Designing a minibinder against a SCIN family protein

A tryptophan in a loop was the most distinctive residue of the site, offering a broad aromatic face and a hydrogen bond donor. It belonged to the target, a complement inhibitor SCIN family protein from Lentilactobacillus sp. SPB1-3. The binder was a helical design of 76 residues.

Target sequence, possibly one domain of the protein: MKISKYVLTGVAAMLLGITAIANTPTNTQASSAVPARMQHRWKANKWGINYHLNCYKYHANFYDGRWHKLYYTRINTNTFTANPKGNAYNGITIKYKGHHNMTVLYDVAHLHFYR

Starting design: SAERVDLAQQAVHFMMMARRYGDPPEKRRKLYADLREKVKDHPDLAAALDVAIEKYEGGTDQEIAAAYSELLRLAQ

The predicted pose of the binder on its target:
């Protein structure tokens, strides 16, 4: 068997809207800032969808077929989660990899963003 | 294979998006037809997809999660 217990738990959490506590509900009211190196218009293409991720200092506009305004939580120097206001469940995880390379985990989709 | 993994991830991802956005029945049926066409040459994935669709439409959240997990498992 190749699926670990943790994979099954992760899928269940996403379906139930229980993101395993990404939390630090932070100062829940405030978005973290992303550094200037991320503050660009990024694109990705996967499975026939042209994704956009337009990163501003305190929010991002994300397109997956619909536009979403997302607010950041910093995980470490190059890693952020971004979620809709008041919603910890329907977000993305962003890893900055370089000036032209940023990866995004969106549910089970691994998206390669470039500019 | 990488193709099988990609197909299973695509199926799970689009079904999760459909659920998140509350897609209406007509849009869901079109999605299912498109996914079935994509996996038709992989009978085990096709069978697992049919189960996942059945559970999405009439099952519990736990049954849906189990069906998605099985689809991903078979692809590896």
């Amino acid at each position: 068997m190749k699926i670990s217990k943790y994979v099954l738990t992760g899928v269940a959490a996403m379906l139930l809207g229980i993101t395993a506590i990404a939390n630090t509900p932070t100062n829940t009211q405030a978005s973290s800032a992303v550094p200037a190196r991320m503050q660009h218009r990024w694109k990705a293409n996967k499975w026939g969808i042209n994704y956009h991720l337009n990163c501003y200092k305190y929010h991002a506009n994300f397109y997956d077929g619909r536009w979403h305004k997302l607010y950041y939580t910093r995980i470490n120097t190059n890693t952020f989660t971004a979620n809709p206001k008041g919603n910890a469940y329907n977000g993305i995880t962003i890893k900055y990899k370089g000036h032209h390379n940023m990866t995004v985990l969106y549910d089970v989709a691994h998206l390669h963003f470039y500019r | 294979s990488a193709e099988r993994v990609d197909l299973a991830q695509q199926a799970v991802h689009f079904m999760m998006m459909a659920r998140r956005y509350g897609d209406p029945p007509e849009k869901r049926r079109k999605l299912y037809a498109d996914l079935r066409e994509k996996v038709k040459d992989h009978p085990d994935l096709a069978a697992a997809l049919d189960v996942a669709i059945e559970k999405y439409e009439g099952g519990t959240d736990q049954e849906i999660a189990a069906a998605y997990s099985e689809l991903l498992r078979l692809a590896q």

All structures and binding effects here were computed, and only experiments could confirm them.

In the starting model, the binder's first helix lay against that tryptophan, W47, and continued past target Y106 and D107 to D64, R66 and H68. Its fourth helix rested on a hydrophobic stretch near the target's N-terminus. Each mutant was built on the working design, the best one so far, and compared with it.

1. With R to F at position 20 and K to N at position 27, the mutant was predicted to perform far worse than the working design. Binder R20 had formed a salt bridge with target D107 and hydrogen bonds to N90 and Y106. Phenylalanine offered only packing, in a different pose. Position 27 made no steady contact, so losing the arginine was the likelier cause.

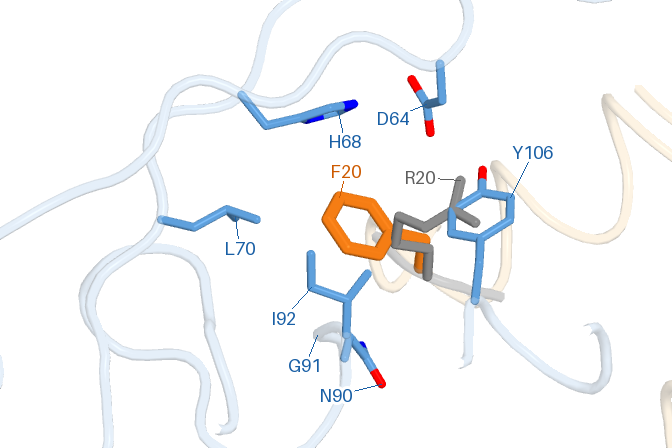
R to F at position 20, with the old binder overlaid on the new pose, the old side chain gray, the new one orange, and target residues including H68, N90 and Y106 blue. Dashes in these pictures mark polar contacts in a single prediction; only those that persist from model to model count as bonds in the text.

2. For V to W at position 12 and M to K at position 17, the takeaway was that predicted binding deteriorated. The new tryptophan reached target V11 and L15, and the lysine bonded to the backbone of target D64. However, binder M16 and R20 lost their contacts with target D107, which may have outweighed those gains.

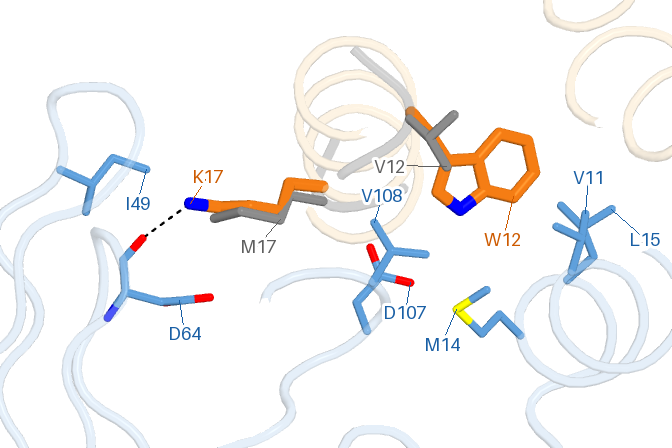
V to W at position 12 and M to K at position 17, with target V11, L15, D64 and V108.

3. Relative to the working design, Q to E at position 9 with M to R at position 16 seemed in the model to favor complex formation. Arginine replaced methionine's packing against target D107 with a salt bridge, a plausible source of the gain. The pose shifted, binder E9 touched target V108 as well as W47, and binder H13 moved its hydrogen bond from target Y51 to D107. Both changes were kept.

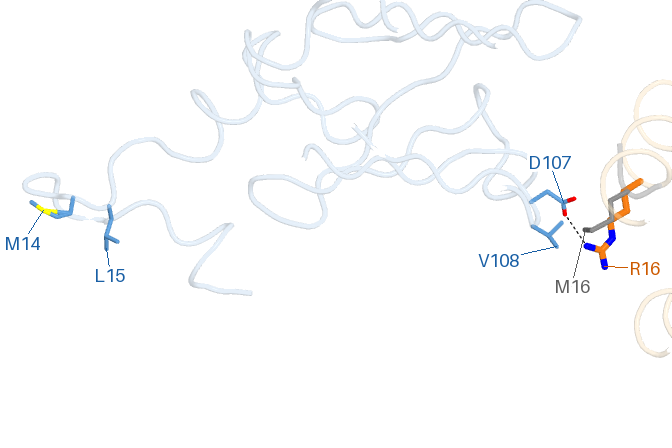
M to R at position 16, with target M14, L15, D107 and V108.

4. Q to E at position 10 with R to L at position 16 made the binder inferior to the working design in predicted binding. Position 10 still lay against target W47, but the pose changed, and leucine could only pack against target M14 and D107. Losing the charge pair probably mattered.

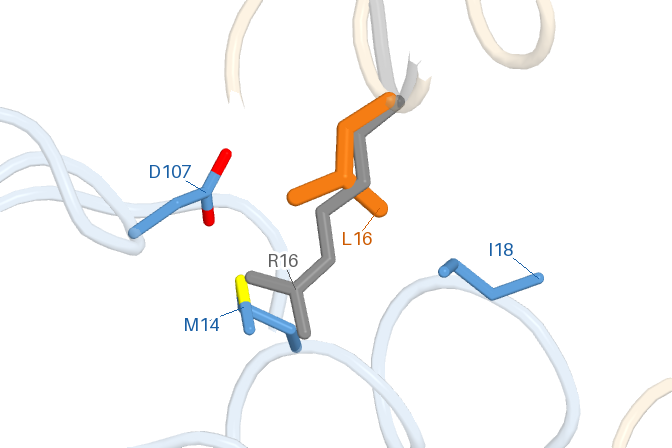
R to L at position 16, with target M14, I18 and D107 and the old binder overlaid on the new pose.

5. Checked in silico, D to H at position 6 with E to D at position 9 looked like a large downgrade. Both original residues had touched target W47, and binder D6 had hydrogen bonded to it. The mutant could not be placed reliably, so its contacts offered no explanation.

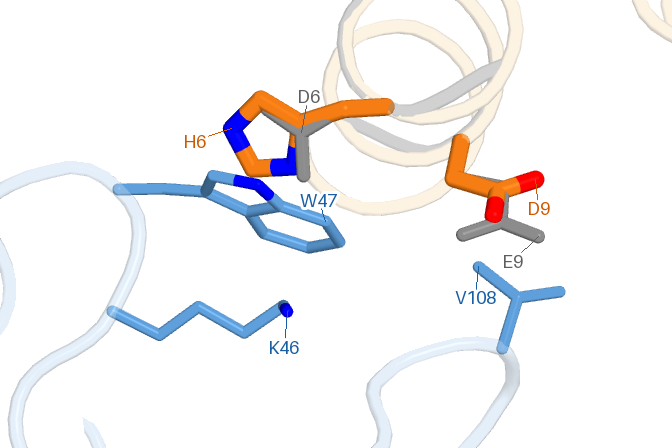
D to H at position 6 and E to D at position 9, overlaid on the earlier pose beside target K46, W47 and V108.

6. F to K at position 14 with M to L at position 17 was predicted to make the binder more potent at binding the target. Lysine has a long hydrocarbon stem and a polar tip, and here it preserved the packing on target W47 and I49 while adding a hydrogen bond to the W47 backbone. Leucine only grazed the target. In the shifted pose, binder H13 regained target Y51 and A109. Both changes were kept, though their contributions could not be separated.

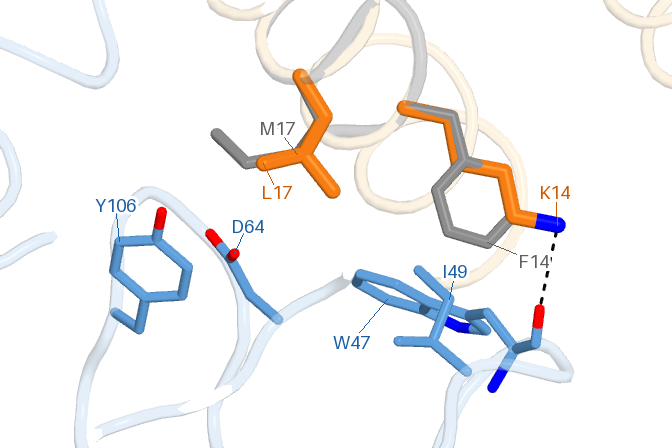
F to K at position 14 and M to L at position 17, with target W47, I49, D64 and Y106 and the old binder overlaid on the new pose.

7. With V to A at position 5 and Y to G at position 21, the mutant was computed to perform on a par with the working design, which stayed unchanged. Position 5 had no steady contact. Glycine gave up tyrosine's hydrogen bonds to target D64 and H68 but kept the backbone bond to R66. New packing by binder R16 and L17 may have compensated.

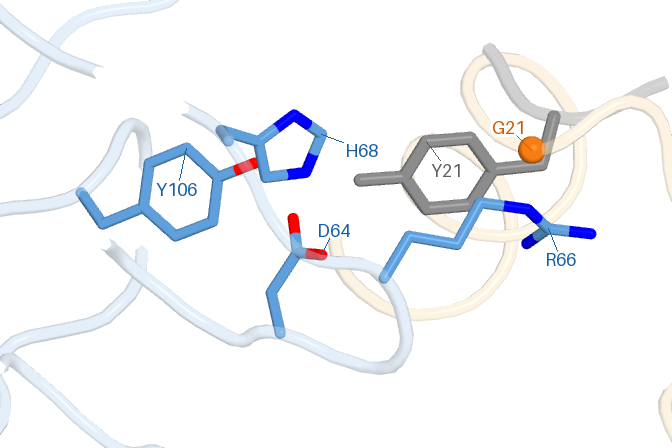
Y to G at position 21, with target D64, R66, H68 and Y106.

8. For G to N at position 22 and L to V at position 74, the takeaway was that predicted binding held steady. Neither the loop position nor the one in the fourth helix engaged the target consistently. Binder R20 gained a hydrogen bond to target H68 without evident benefit, and the changes were not kept.

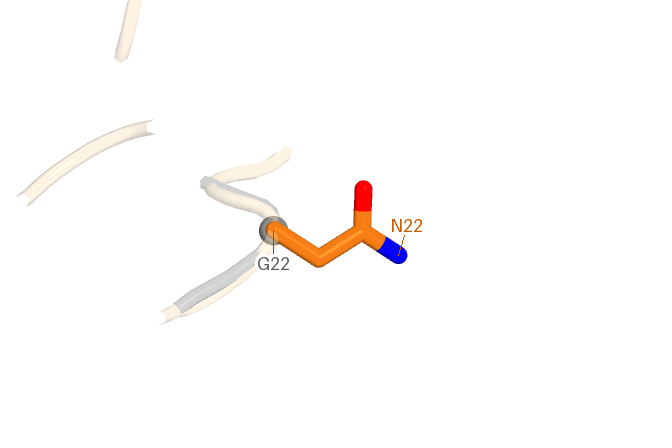
G to N at position 22, with no target residue near enough to draw.

9. Relative to the working design, V to K at position 12 with S to Q at position 69 seemed in the model to favor complex formation. Valine had only brushed target V108, whereas lysine packed against it and formed a salt bridge with D107. As the pose shifted, binder R16 gained hydrogen bonds to target N90 and the Y89 backbone. Position 69 made no steady contact, suggesting that the lysine mattered more. Both changes were kept.

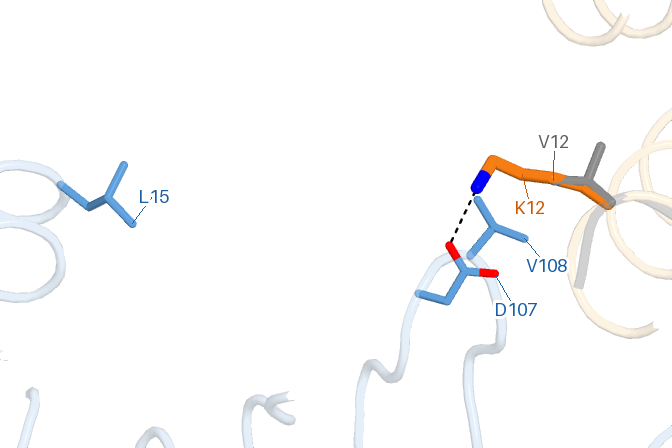
V to K at position 12, with target L15, D107 and V108.

10. Q to L at position 10 with Y to S at position 21 made the binder far inferior in predicted binding. No dependable pose emerged. Since glycine had earlier been tolerated at position 21, suspicion fell on replacing binder Q10 beside target W47, though serine could not be cleared.

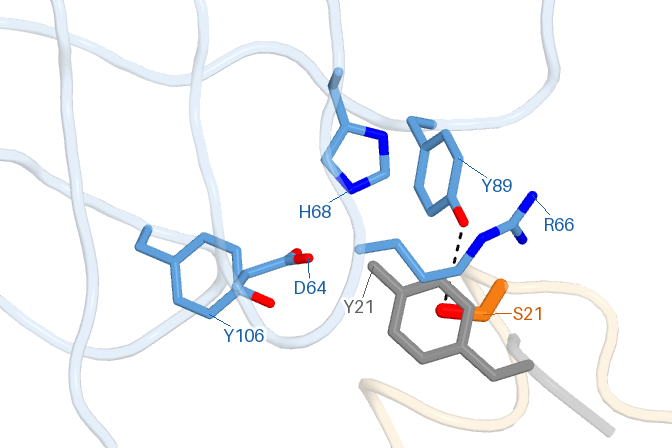
Y to S at position 21, with target D64, R66 and H68.

11. Checked in silico, D to Y at position 6 with Y to R at position 21 looked like a severe downgrade. The original residues had held opposite ends of the interface, at target W47 and around target R66. With no trustworthy pose for the mutant, the damage could not be assigned to either change.

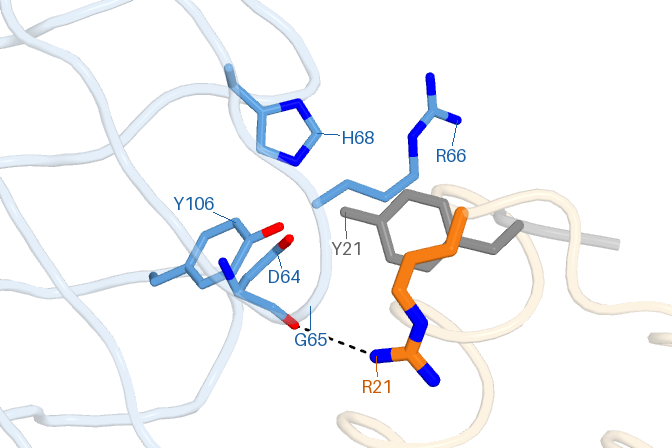
Y to R at position 21, with target D64, R66 and H68.

12. K to I at position 12 with L to M at position 17 was predicted to make the binder much less potent at binding. Isoleucine kept the packing on target V108 but lost the D107 salt bridge, and binder R16 lost its bonds to target Y89 and N90. Position 17 moved from target Y106 to D64. Hydrophobic contact alone seemed a poor substitute for the lysine, although methionine may have contributed.

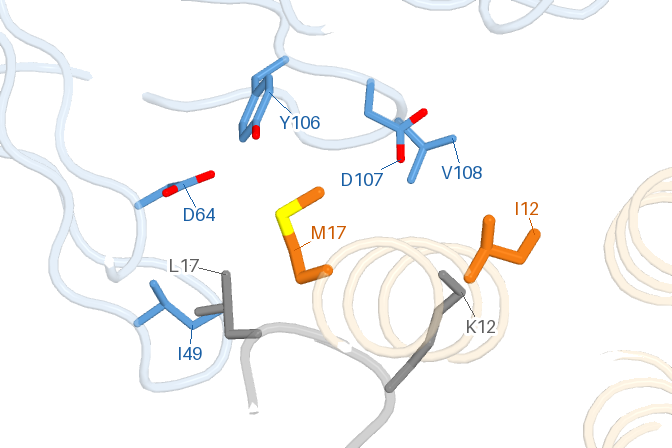
K to I at position 12 and L to M at position 17, with target D64, Y106, D107 and V108.

13. With D to M at position 6 and Y to R at position 68, the mutant was predicted to perform far worse than the working design. Methionine removed the acidic partner of target W47, while binder Y68 had only skimmed target V108. That pointed toward position 6, but there was no reliable pose to confirm it.

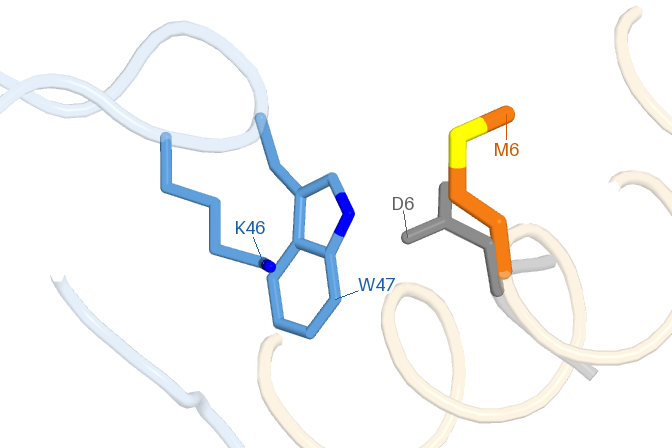
D to M at position 6, overlaid on the earlier pose beside target K46 and W47.

14. For K to L at position 14 and Y to F at position 21, the takeaway was that predicted binding deteriorated. Leucine still packed on target W47 and I49 but could not bond to the W47 backbone. Phenylalanine, lacking a hydroxyl, lost the bonds to target D64 and H68. The earlier tolerance of glycine at position 21 suggested that the lysine was the greater loss.

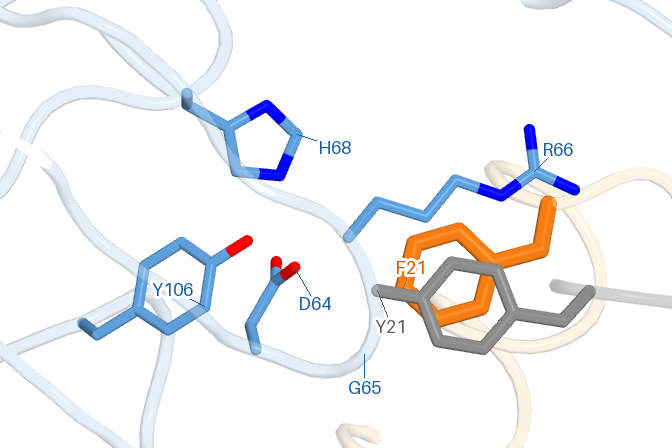
Y to F at position 21, with target D64, G65, R66 and H68.

15. Relative to the working design, D to L at position 6 with H to W at position 13 seemed in the model to strongly disfavor complex formation. Binder H13 had nestled among target W47, Y106 and A109, bonding to Y51 and D107. Tryptophan may have been too large there, but the pose was uncertain and binder D6 was also gone.

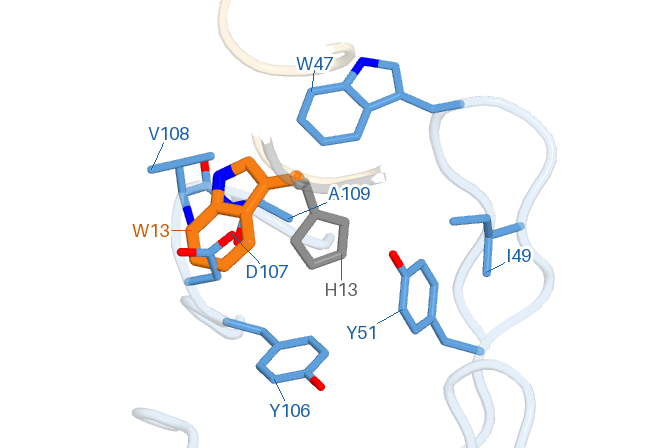
H to W at position 13, overlaid on the earlier pose among target W47, Y51, Y106, D107 and A109.

16. L to P at position 17 with R to Y at position 20 made the binder far inferior in predicted binding. Binder R20 had formed a salt bridge with target D64 and bonded to H68 and Y106, whereas tyrosine found no steady partner. Proline lost leucine's packing on target Y106 and may also have distorted the helix.

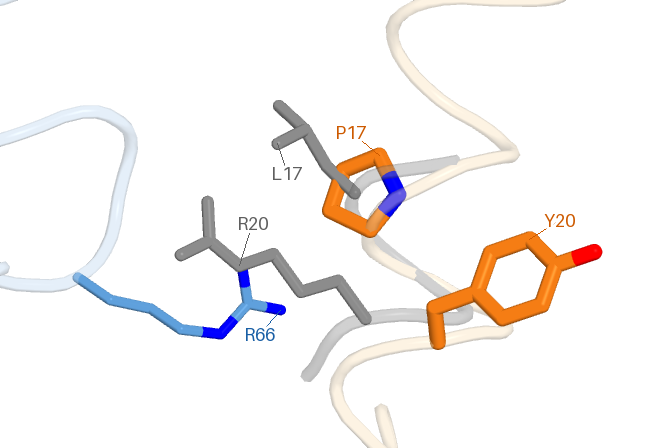
L to P at position 17 and R to Y at position 20, with target R66 and the old binder overlaid on the new pose.

17. Checked in silico, H to E at position 13 with L to M at position 17 looked like a large downgrade. No convincing pose was found. Earlier designs with methionine at position 17 had docked, so the likelier culprit was glutamate, which would put a negative charge beside target D107.

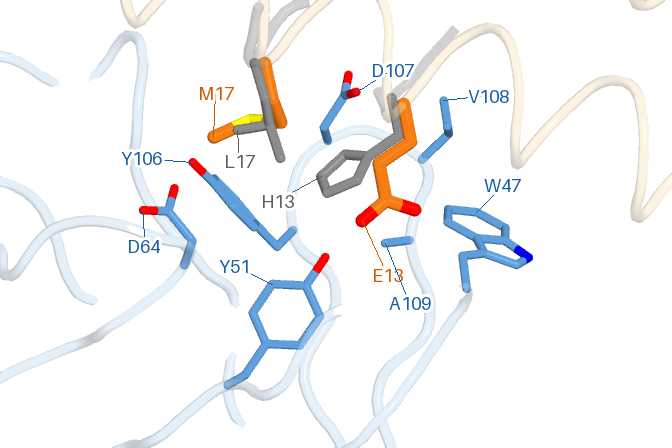
H to E at position 13 and L to M at position 17, overlaid on the earlier pose near target W47, Y51, D64 and D107.

18. D to E at position 6 with R to L at position 16 was predicted to make the binder less potent at binding. Glutamate preserved the hydrogen bond and packing with target W47. Leucine touched target L16 and D107 but lost arginine's bonds to target Y89 and N90, which probably explained the decline.

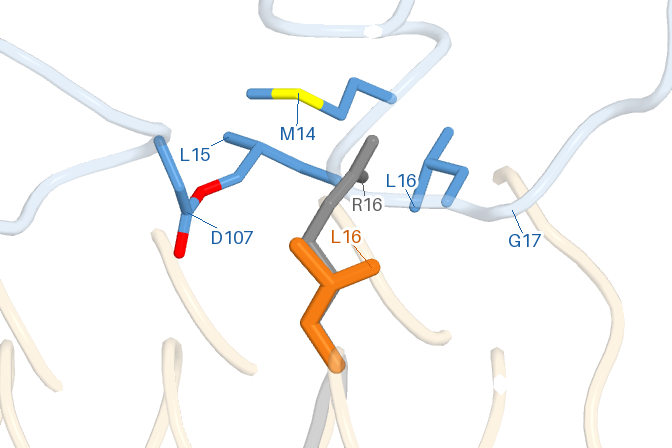
R to L at position 16, with target M14, L15, L16 and D107 and the old binder overlaid on the new pose.

The best design overall was mutant 9, predicted to bind far better than the start, with a confidently modelled interface. It carried Q to E at position 9, V to K at position 12, F to K at position 14, M to R at position 16, M to L at position 17 and S to Q at position 69.

Final design: SAERVDLAEQAKHKMRLARRYGDPPEKRRKLYADLREKVKDHPDLAAALDVAIEKYEGGTDQEIAAAYQELLRLAQ

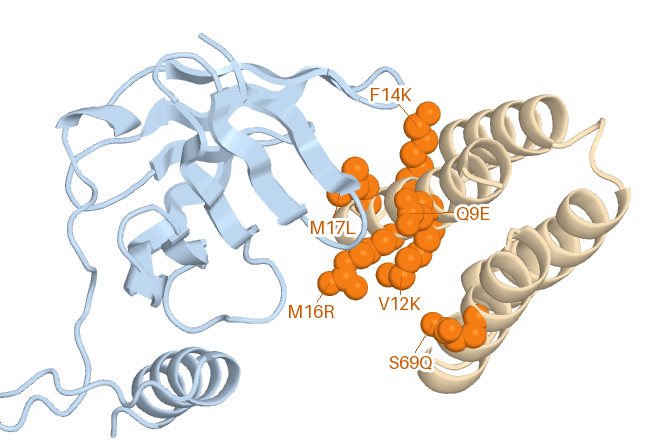
The final complex, with the target pale blue, the binder pale orange and the side chains that differ from the start as orange spheres.

The predictions favored an interface carried by the binder's first helix, although paired changes left each preference an inference. Around target W47, they favored an acidic side chain at binder position 6, glutamate and glutamine packing at 9 and 10, and a lysine at 14 that could both pack and hydrogen bond. In the middle, they favored a compact, hydrogen-bonding histidine at 13 and leucine at 17 against target Y106. Long, positive side chains suited binder positions 12, 16 and 20, facing target D107, N90 and D64. Tyrosine at 21 made polar contacts but appeared replaceable in one setting. The changes to avoid were hydrophobic replacements for those lysines and arginines, loss of the acid at 6, bulk or negative charge at 13, and proline within the helix.